The target is phosphohistidine phosphatase from Pseudomonadota.

Target sequence (residues unprefixed): MPVSFRRLFLLRHAEAGRPPGTGDHERPLSEQGRDDAASMGVYMAQAGLLPQMALVSTATRTRSTWELVQKALPQLVPALFEGRIYESTPEAILAAIRTTAAEHESLIVVGHNPGMHRLALHLIGRADRNAFARLHSDYPPGSLAVIDFEVDAWTGITEHGGTLERFATPASQSD

Starting antibody Fv (heavy chain H: and light chain L:, each numbered sequentially): VH: QVQLVQSGAEVKKPGASVKVSCKAFGYTFTSYGMHWVRQAPGQGLEWVGWIDKDDDETNYAQKFQGRVTMTRDTSISTAYMELSRLRSDDTAVYYCARAESDNQPMDIWGQGTMVTVSS VL: DIQMTQSPSSVSASVGDRVTIACRASESINNYVNWYQQRPGKAPQLLIYAADDLASGVPSRFSGSGSGTDFTLTINSLQPEDFATYYCQQGYDLILTFGGGTKLEIK

Modelled complex:
């Protein structure tokens, strides 16, 4: 029996700098963060991790992370820049997922901790034990969680309803 | 040799602000984040918040949201917690405690800073 | 927030006794429970992490057990230095919470 399938990518922005006089919303990526974001995009393309739609926080560091990731992907991915996921709660991020992504089967969210990390913990119900332990222990800048749901719409995703397909960080992309 | 040393006791009036410092010794400061935990006289432990090691992102307990600011100065290995609009029920010992990440155990604690809020 | 309910609130015991302290989470937290010891007038110290792993330098008379929602700390053969207050803390969620504490007193 065919089962409807939704794939959620949760990407924490790459490492950001702290130049004097820069407000938080406009903090740029560090040089390392730019390299990590570009490398994650290459990893996603090579691994066939291809989102159909993106929700990106309005902050400079999340927009820059997405720009560098998108550059490595084989097709242009439509993106919405969402102020409501800038440094937001897991509930606000989930609400944005549920209201903006109804027609796409795969969605990437580019956002911030702690909201991204907490949302991942809230949504995962099944996982390889070692992969879950790594995700639980740390969700560093540039980390990507891939969570699969057997649902026919984004409004159908539930607490602990997802399966962690993989957790990749800039240090461990080949896991 | 690993230790956290906090600033001295403070006496404040209601409505004022306090900024507590926590200086780290004996470890790579940038490899750990910092929790702040308080304990009112005769009471249990209450988590105040966290500042992350990677880019200073913060996470605060709901009751402190809007009144607390956590910062770090990595050049002097020091973390800070500032609490504004003080009330008498903010009277407590405030501890800093390090962890490798925000959900890892707090393995080293500072000695505590008594903050007394009285008119 | 995940609530941690700790019992009993206090225990009187003698040197050499075995004591068990309970902690219950309001929802499943796997094994992500830490225990802290706080001696009078001192900062807390990490005792046990991941429900049953002893922190560095902690004597083997301390042990932890449990998973899901129900956790215990056991102290075998109490020593004079063990009379302190003990706190459980959940580390599953990034909003941390502590149990109310258990004061262990000399009988």
């Amino acid at each position: 029996m065919p089962v409807s399938f939704r794939r959620l990518f949760l990407l924490r922005h790459a490492e950001a700098g702290r130049p004097p006089g820069t407000g938080d919303h406009e903090r740029p990526l560090s040089e390392q963060g730019r390299d990590d974001a570009a490398s994650m995009g290459v990893y996603m393309a090579q691994a066939g991790l291809l989102p159909q739609m993106a929700l990106v926080s309005t902050a400079t560091r999340t927009r820059s992370t997405w720009e560098l990731v998108q550059k490595a992907l084989p097709q242009l991915v439509p993106a919405l820049f969402e102020g409501r996921i800038y440094e937001s709660t897991p509930e606000a991020i989930l609400a944005a997922i549920r209201t903006t992504a109804a027609e796409h089967e795969s969605l990437i969210v580019v956002g911030h901790n702690p909201g991204m990390h907490r949302l991942a913990l809230h949504l995962i119900g099944r996982a390889d034990r070692n992969a879950f332990a790594r995700l639980h222990s740390d969700y560093p800048p540039g980390s990507l969680a891939v969570i699969d749901f057997e649902v026919d719409a984004w409004t159908g995703i539930t607490e602990h309803g997802g399966t962690l397909e993989r957790f990749a960080t800039p240090a461990s992309q080949s896991d | 040799q690993v230790q956290l040393v906090q600033s001295g006791a403070e006496v404040k009036k209601p409505g004022a602000s306090v900024k507590v410092s926590c200086k780290a010794f004996g470890y790579t400061f940038t490899s750990y984040g910092m929790h702040w935990v308080r304990q009112a006289p005769g009471q249990g432990l209450e988590w105040v918040g966290w500042i992350d090691k990677d880019d200073d992102e913060t996470n605060y307990a709901q009751k402190f949201q809007g009144r607390v600011t956590m910062t770090r100065d990595t050049s002097i290995s020091t973390a800070y917690m500032e609490l504004s609009r003080l009330r008498s029920d903010d009277t407590a010992v405030y501890y800093c405690a390090r962890a490798e990440s925000d959900n890892q155990p707090m393995d080293i604690w500072g000695q505590g800073t008594m903050v007394t809020v009285s008119s | 927030d995940i609530q941690m309910t700790q019992s009993p609130s206090s225990v009187s015991a003698s040197v050499g006794d075995r004591v068990t302290i309970a902690c219950r989470a309001s929802e499943s937290i796997n094994n992500y429970v830490n225990w802290y010891q706080q001696r009078p007038g001192k900062a807390p110290q990490l005792l046990i992490y991941a429900a049953d792993d002893l922190a560095s330098g902690v004597p083997s008379r301390f042990s932890g057990s449990g998973s899901g929602t129900d956790f215990t700390l056991t102290i075998n053969s109490l020593q004079p230095e063990d009379f302190a207050t003990y706190y459980c803390q959940q580390g599953y969620d990034l909003i941390l919470t502590f149990g109310g504490g258990t004061k262990l007193e000399i009988k």

All structures and effects here come from a computer model's assessment of the interface, not from measurement.

## Variant 1

H:Asn103 hydrogen-bonds to the backbone of target His136, while L:Asp93 forms a salt bridge with Arg118 and L:Ile95 rests against it. What does H:N103Q/L:D93L/L:I95R do?

Prediction: Binding is expected to be much weaker, and no reliable pose emerges. Removing an acid and adding a positive charge near Arg118 may turn attraction into repulsion.

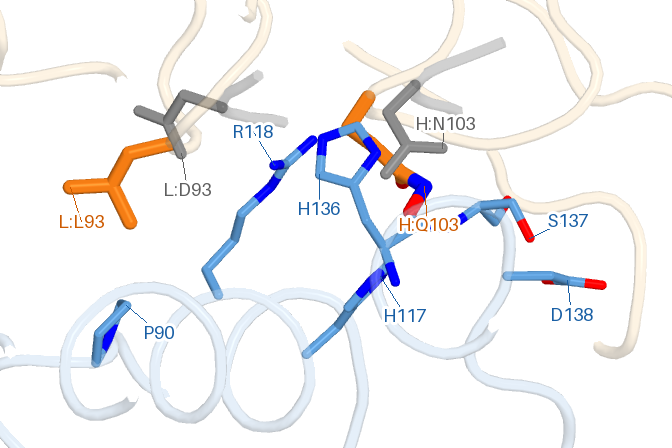
H:N103Q/L:D93L near Arg118 and His136, with old side chains gray, new ones orange and target residues blue. Here and below, any dashes link polar atoms that lie close in one sampled model; the description keeps to bonds found in a majority of the models.

## Variant 2

H:Thr58 grazes Pro114, the L:Tyr92 backbone hydrogen-bonds to His136, and L:Ile95 contacts Arg118. How does H:T58E/L:Y92D/L:I95P fare?

Prediction: Predicted affinity is far lower, and the antibody's placement is uncertain. Proline might distort the light chain's third binding loop, though no change is tested separately.

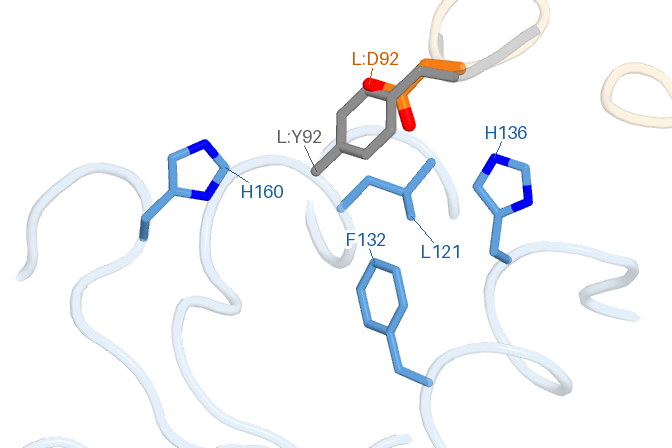
L:Y92D near Phe132 and His136, overlaid on the earlier pose.

## Variant 3

H:Asp55 pairs with Arg12, and its backbone bonds to Arg27. H:Thr58 brushes Pro114, and L:Tyr92 bonds to His136. What follows from H:D55E/H:T58V/L:Y92W?

Prediction: Predicted binding is about the same, so the starting design remains the baseline. H:Glu55 pairs with Arg27 and L:Trp92 lies against Phe132 and His136, but H:Glu57 loses its salt bridge to Arg61. Gains and losses may cancel.

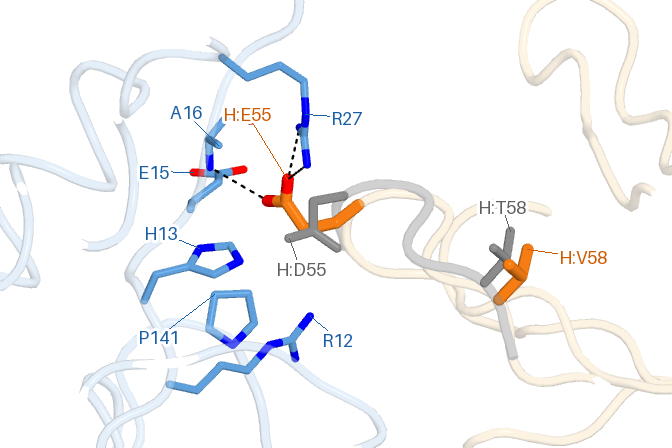
H:D55E/H:T58V with Arg12, His13 and Arg27.

## Variant 4

H:Asp52 forms a salt bridge with Arg12. What if H:D52E lengthens this acid by one carbon?

Prediction: The change is expected to hurt. H:Glu52 settles against Asn113, and both it and H:Glu57 lose Arg12, which probably explains the cost.

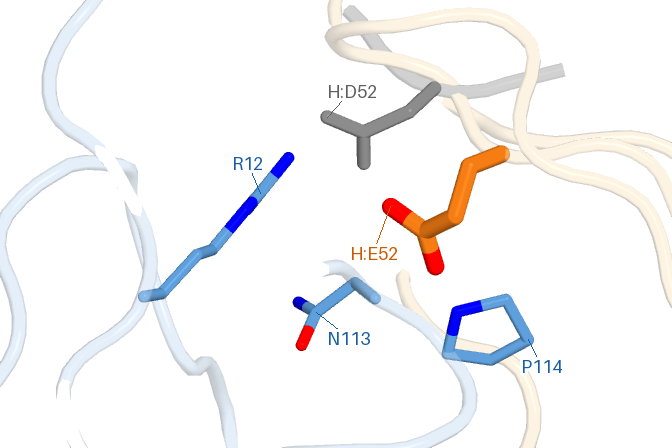
H:D52E beside Arg12 and Asn113.

## Variant 5

H:Asp52 pairs with Arg12, H:Glu100 has no lasting contact, and H:Ser101 bonds to the Ser137 backbone and touches Asp138. What about H:D52E/H:E100K/H:S101T?

Prediction: Predicted binding is stronger, making this the baseline. The antibody shifts: H:Glu52 meets Asn113, H:Lys100 grazes Ser137, H:Thr101 rests on His117, and H:Asp55 trades Arg12 for Arg27. Since H:D52E alone is unfavorable, the gain likely depends on one or both accompanying changes.

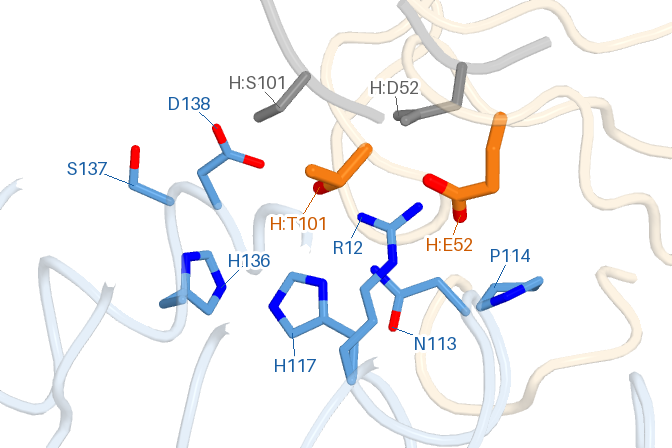
H:D52E/H:S101T with Asn113, His117 and Ser137.

## Variant 6

H:Thr101 now leans on His117. What happens when H:T101S restores serine?

Prediction: Predicted affinity is lower. Serine regains the Ser137 backbone bond but leaves His117, and H:Asp102 leaves Pro114. Threonine's extra methyl group apparently improves this loop's fit.

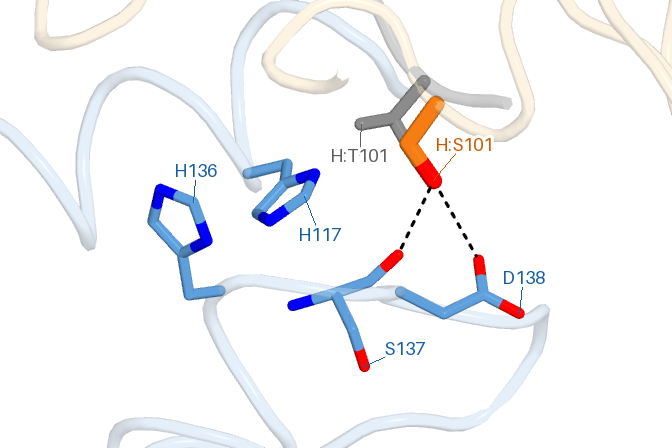
H:T101S near His117 and Ser137.

## Variant 7

L:Asn30 makes no consistent contact with the target. Does L:N30L matter?

Prediction: It is predicted to diminish binding sharply, leaving no dependable pose. The contacts do not explain why.

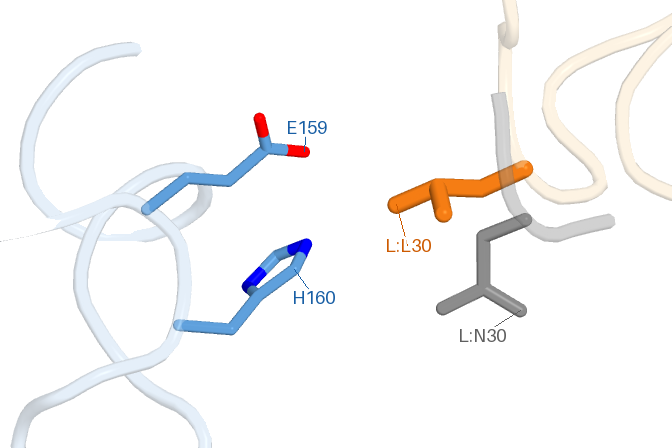
L:N30L with Glu159 and His160.

## Variant 8

H:Glu52 touches Asn113, while H:Asp55 hydrogen-bonds to His13 and pairs with Arg27 and Arg61. What does H:E52Y/H:D55L bring?

Prediction: Predicted binding is much weaker, and the complex cannot be modelled with confidence. Two bulky, neutral side chains probably suit this arginine-rich patch less well than acids.

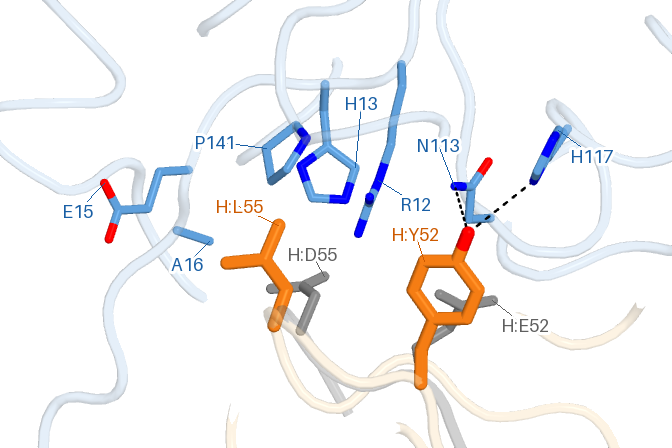
H:E52Y/H:D55L near Arg12, His13 and Asn113.

## Variant 9

H:Asp55 pairs with Arg27 and Arg61, H:Thr101 contacts His117, and H:Asp102 touches Pro114 and pairs with Arg118. How does H:D55Q/H:T101L/H:D102Q compare?

Prediction: This combination is expected to hurt. In a shifted pose, H:Gln55 bonds to the Ala16 backbone, H:Leu101 meets Asp138, and H:Gln102 disengages. Lost salt bridges, including that between H:Lys53 and Asp138, may contribute.

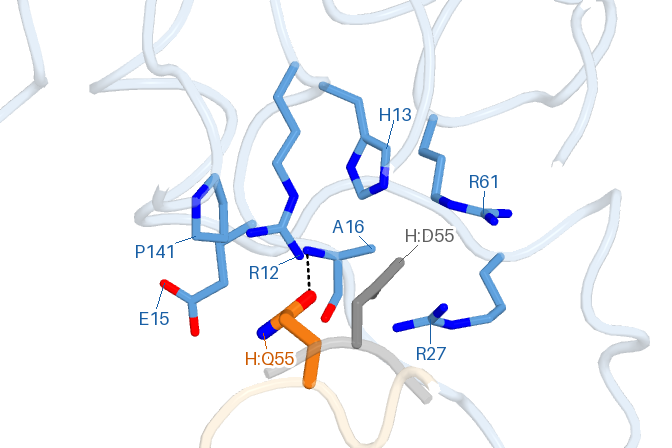
H:D55Q with Ala16, Arg27 and Arg61.

## Variant 10

H:Asp56 forms a salt bridge with Arg18, as H:Asp102 does with Arg118. What if H:D56S/H:D102N neutralizes both?

Prediction: Predicted affinity is higher, and this becomes the baseline. H:Ser56 only skims Arg18 and H:Asn102 has no stable partner, but H:Glu52 now pairs with Arg12 and H:Thr101 bonds to the Ser137 backbone. Releasing two salt bridges may let the loops settle better elsewhere.

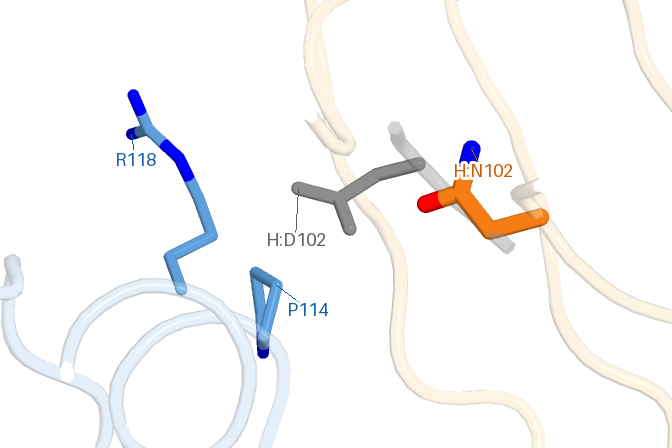
H:D102N near Pro114 and Arg118.

## Variant 11

H:Asp54 lies against Pro141 near the like-charged Asp138, H:Ser56 skims Arg18, and L:Tyr92 contacts Phe132 and His136. What comes of H:D54L/H:S56G/L:Y92H?

Prediction: Predicted binding is far weaker. Neither H:Leu54 nor H:Gly56 holds a contact, and L:His92 keeps only the backbone bond to His136. Lost packing on Pro141 and Phe132 may outweigh any relief from repulsion.

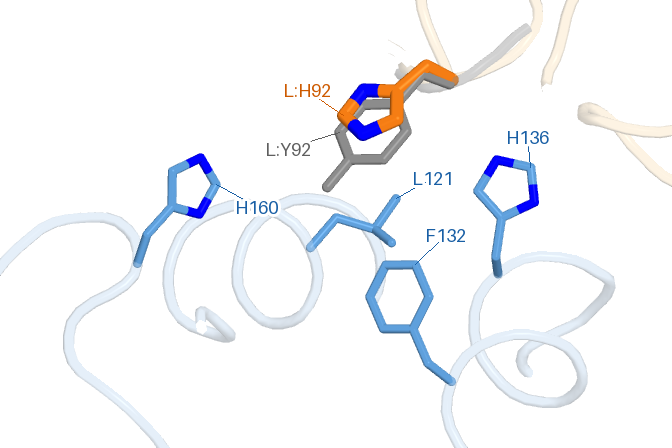
L:Y92H beside Phe132 and His136.

## Variant 12

L:Ala55, in the light chain's second binding loop, has no regular target partner. Does L:A55E make a difference?

Prediction: It is predicted to boost binding and joins the baseline. L:Glu55 has no regular partner either, so direct contacts leave the gain unexplained.

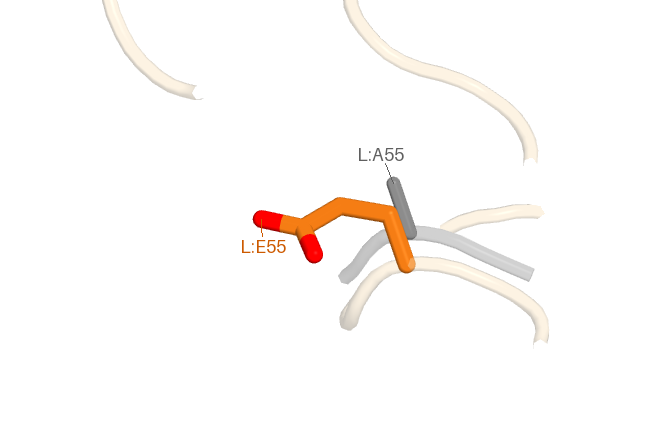
L:A55E, with no target residue close enough to draw.

## Variant 13

H:Glu52 pairs with Arg12, H:Asp54 touches Pro141, and H:Glu57 pairs with Arg61 while contacting Asn113. What is the effect of H:E52S/H:D54E/H:E57D?

Prediction: Predicted affinity is much lower. The antibody moves, H:Ser52 disengages, and H:Glu54 leaves Pro141 but stays near Asp138. H:Asp57 and H:Asp55 both turn to Arg12, suggesting that the acids no longer spread well across the arginines.

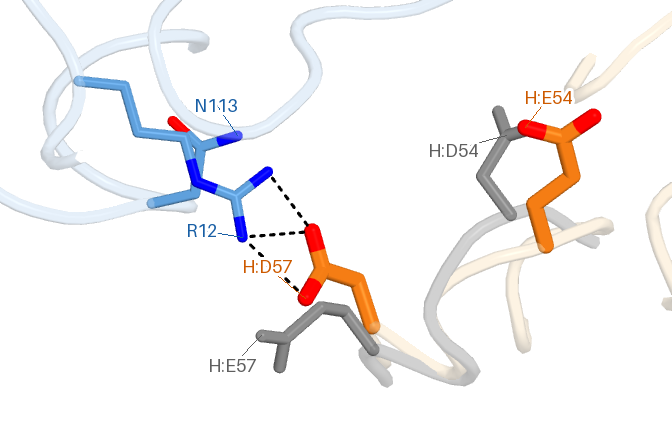
H:D54E/H:E57D with Arg12 and Asn113, the old binder overlaid on the new pose.

## Variant 14

H:Glu57 contacts Arg61 and Asn113, while H:Thr101 bonds to Ser137 and touches Asp138. Where does H:E57P/H:T101I lead?

Prediction: The pair is expected to hurt. H:Pro57 still touches Asn113 and H:Ile101 still touches Ser137, but the salt bridge and hydrogen bond vanish. Nonpolar contact seems a poor replacement.

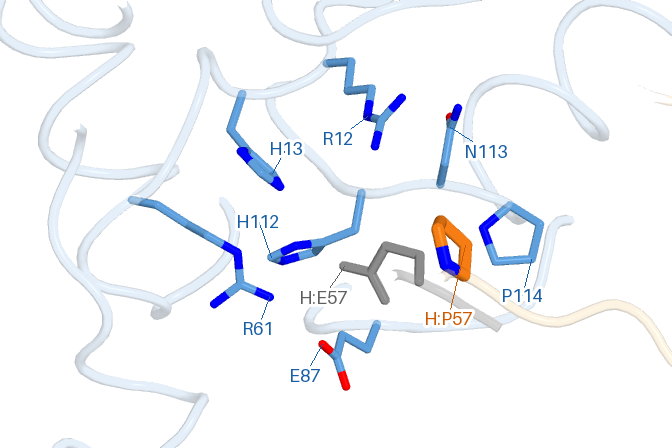
H:E57P near Arg61 and Asn113.

## Variant 15

H:Asn103 bonds to the His136 backbone, and L:Ile95 rests against Arg118. How does H:N103M/L:I95P turn out?

Prediction: It is predicted to diminish binding greatly. H:Met103 lies against His117 and His136 without the hydrogen bond, and L:Pro95 loses Arg118. Either loss could be responsible.

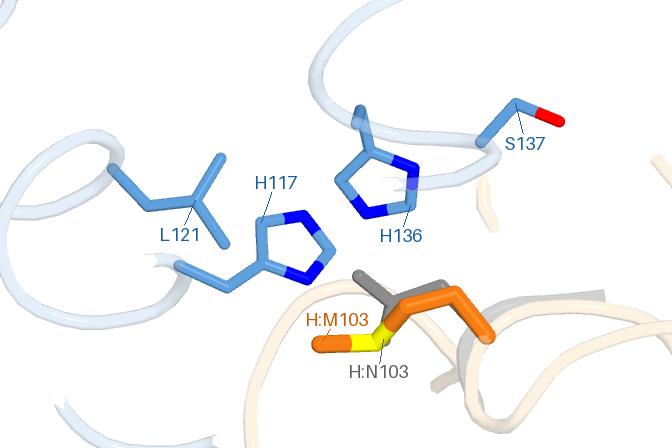
H:N103M beside His117 and His136.

## What the predictions favor

Variant 12 is the best design, carrying H:D52E/H:D56S/H:E100K/H:S101T/H:D102N/L:A55E, with far stronger predicted binding than the start.

Final sequence: VH: QVQLVQSGAEVKKPGASVKVSCKAFGYTFTSYGMHWVRQAPGQGLEWVGWIEKDDSETNYAQKFQGRVTMTRDTSISTAYMELSRLRSDDTAVYYCARAKTNNQPMDIWGQGTMVTVSS VL: DIQMTQSPSSVSASVGDRVTIACRASESINNYVNWYQQRPGKAPQLLIYAADDLESGVPSRFSGSGSGTDFTLTINSLQPEDFATYYCQQGYDLILTFGGGTKLEIK

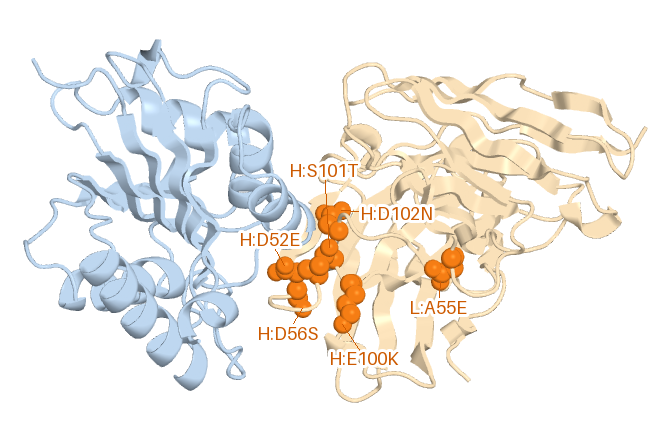
The final complex, with target pale blue, binder pale orange and changed side chains as orange spheres.

The predictions favor acids spread across the target's arginines: H:Glu52 at Arg12, H:Asp55 at Arg27 and H:Glu57 at Arg61, with H:Lys53 countering Asp138. Context matters, since H:D52E is unfavorable alone, while neutral H:Ser56 and H:Asn102 together are preferred over salt-bridging acids.

Along His136 and Ser137, they favor compact hydrogen-bonding side chains, H:Asn103 and H:Thr101, with threonine preferred over serine. The light chain supplies aromatics, L:Tyr32 and L:Tyr92, for Phe132 and His136, and branched nonpolar L:Leu94 and L:Ile95 around Arg118. L:Asn30 and L:Glu55 are favored despite lacking steady contacts.

Leucine at L:30 is best avoided. Judging only from combined changes, so are proline or arginine at L:95, longer side chains at H:103, replacement of H:Asp54, and loss of the acids at H:52, H:55 and H:57.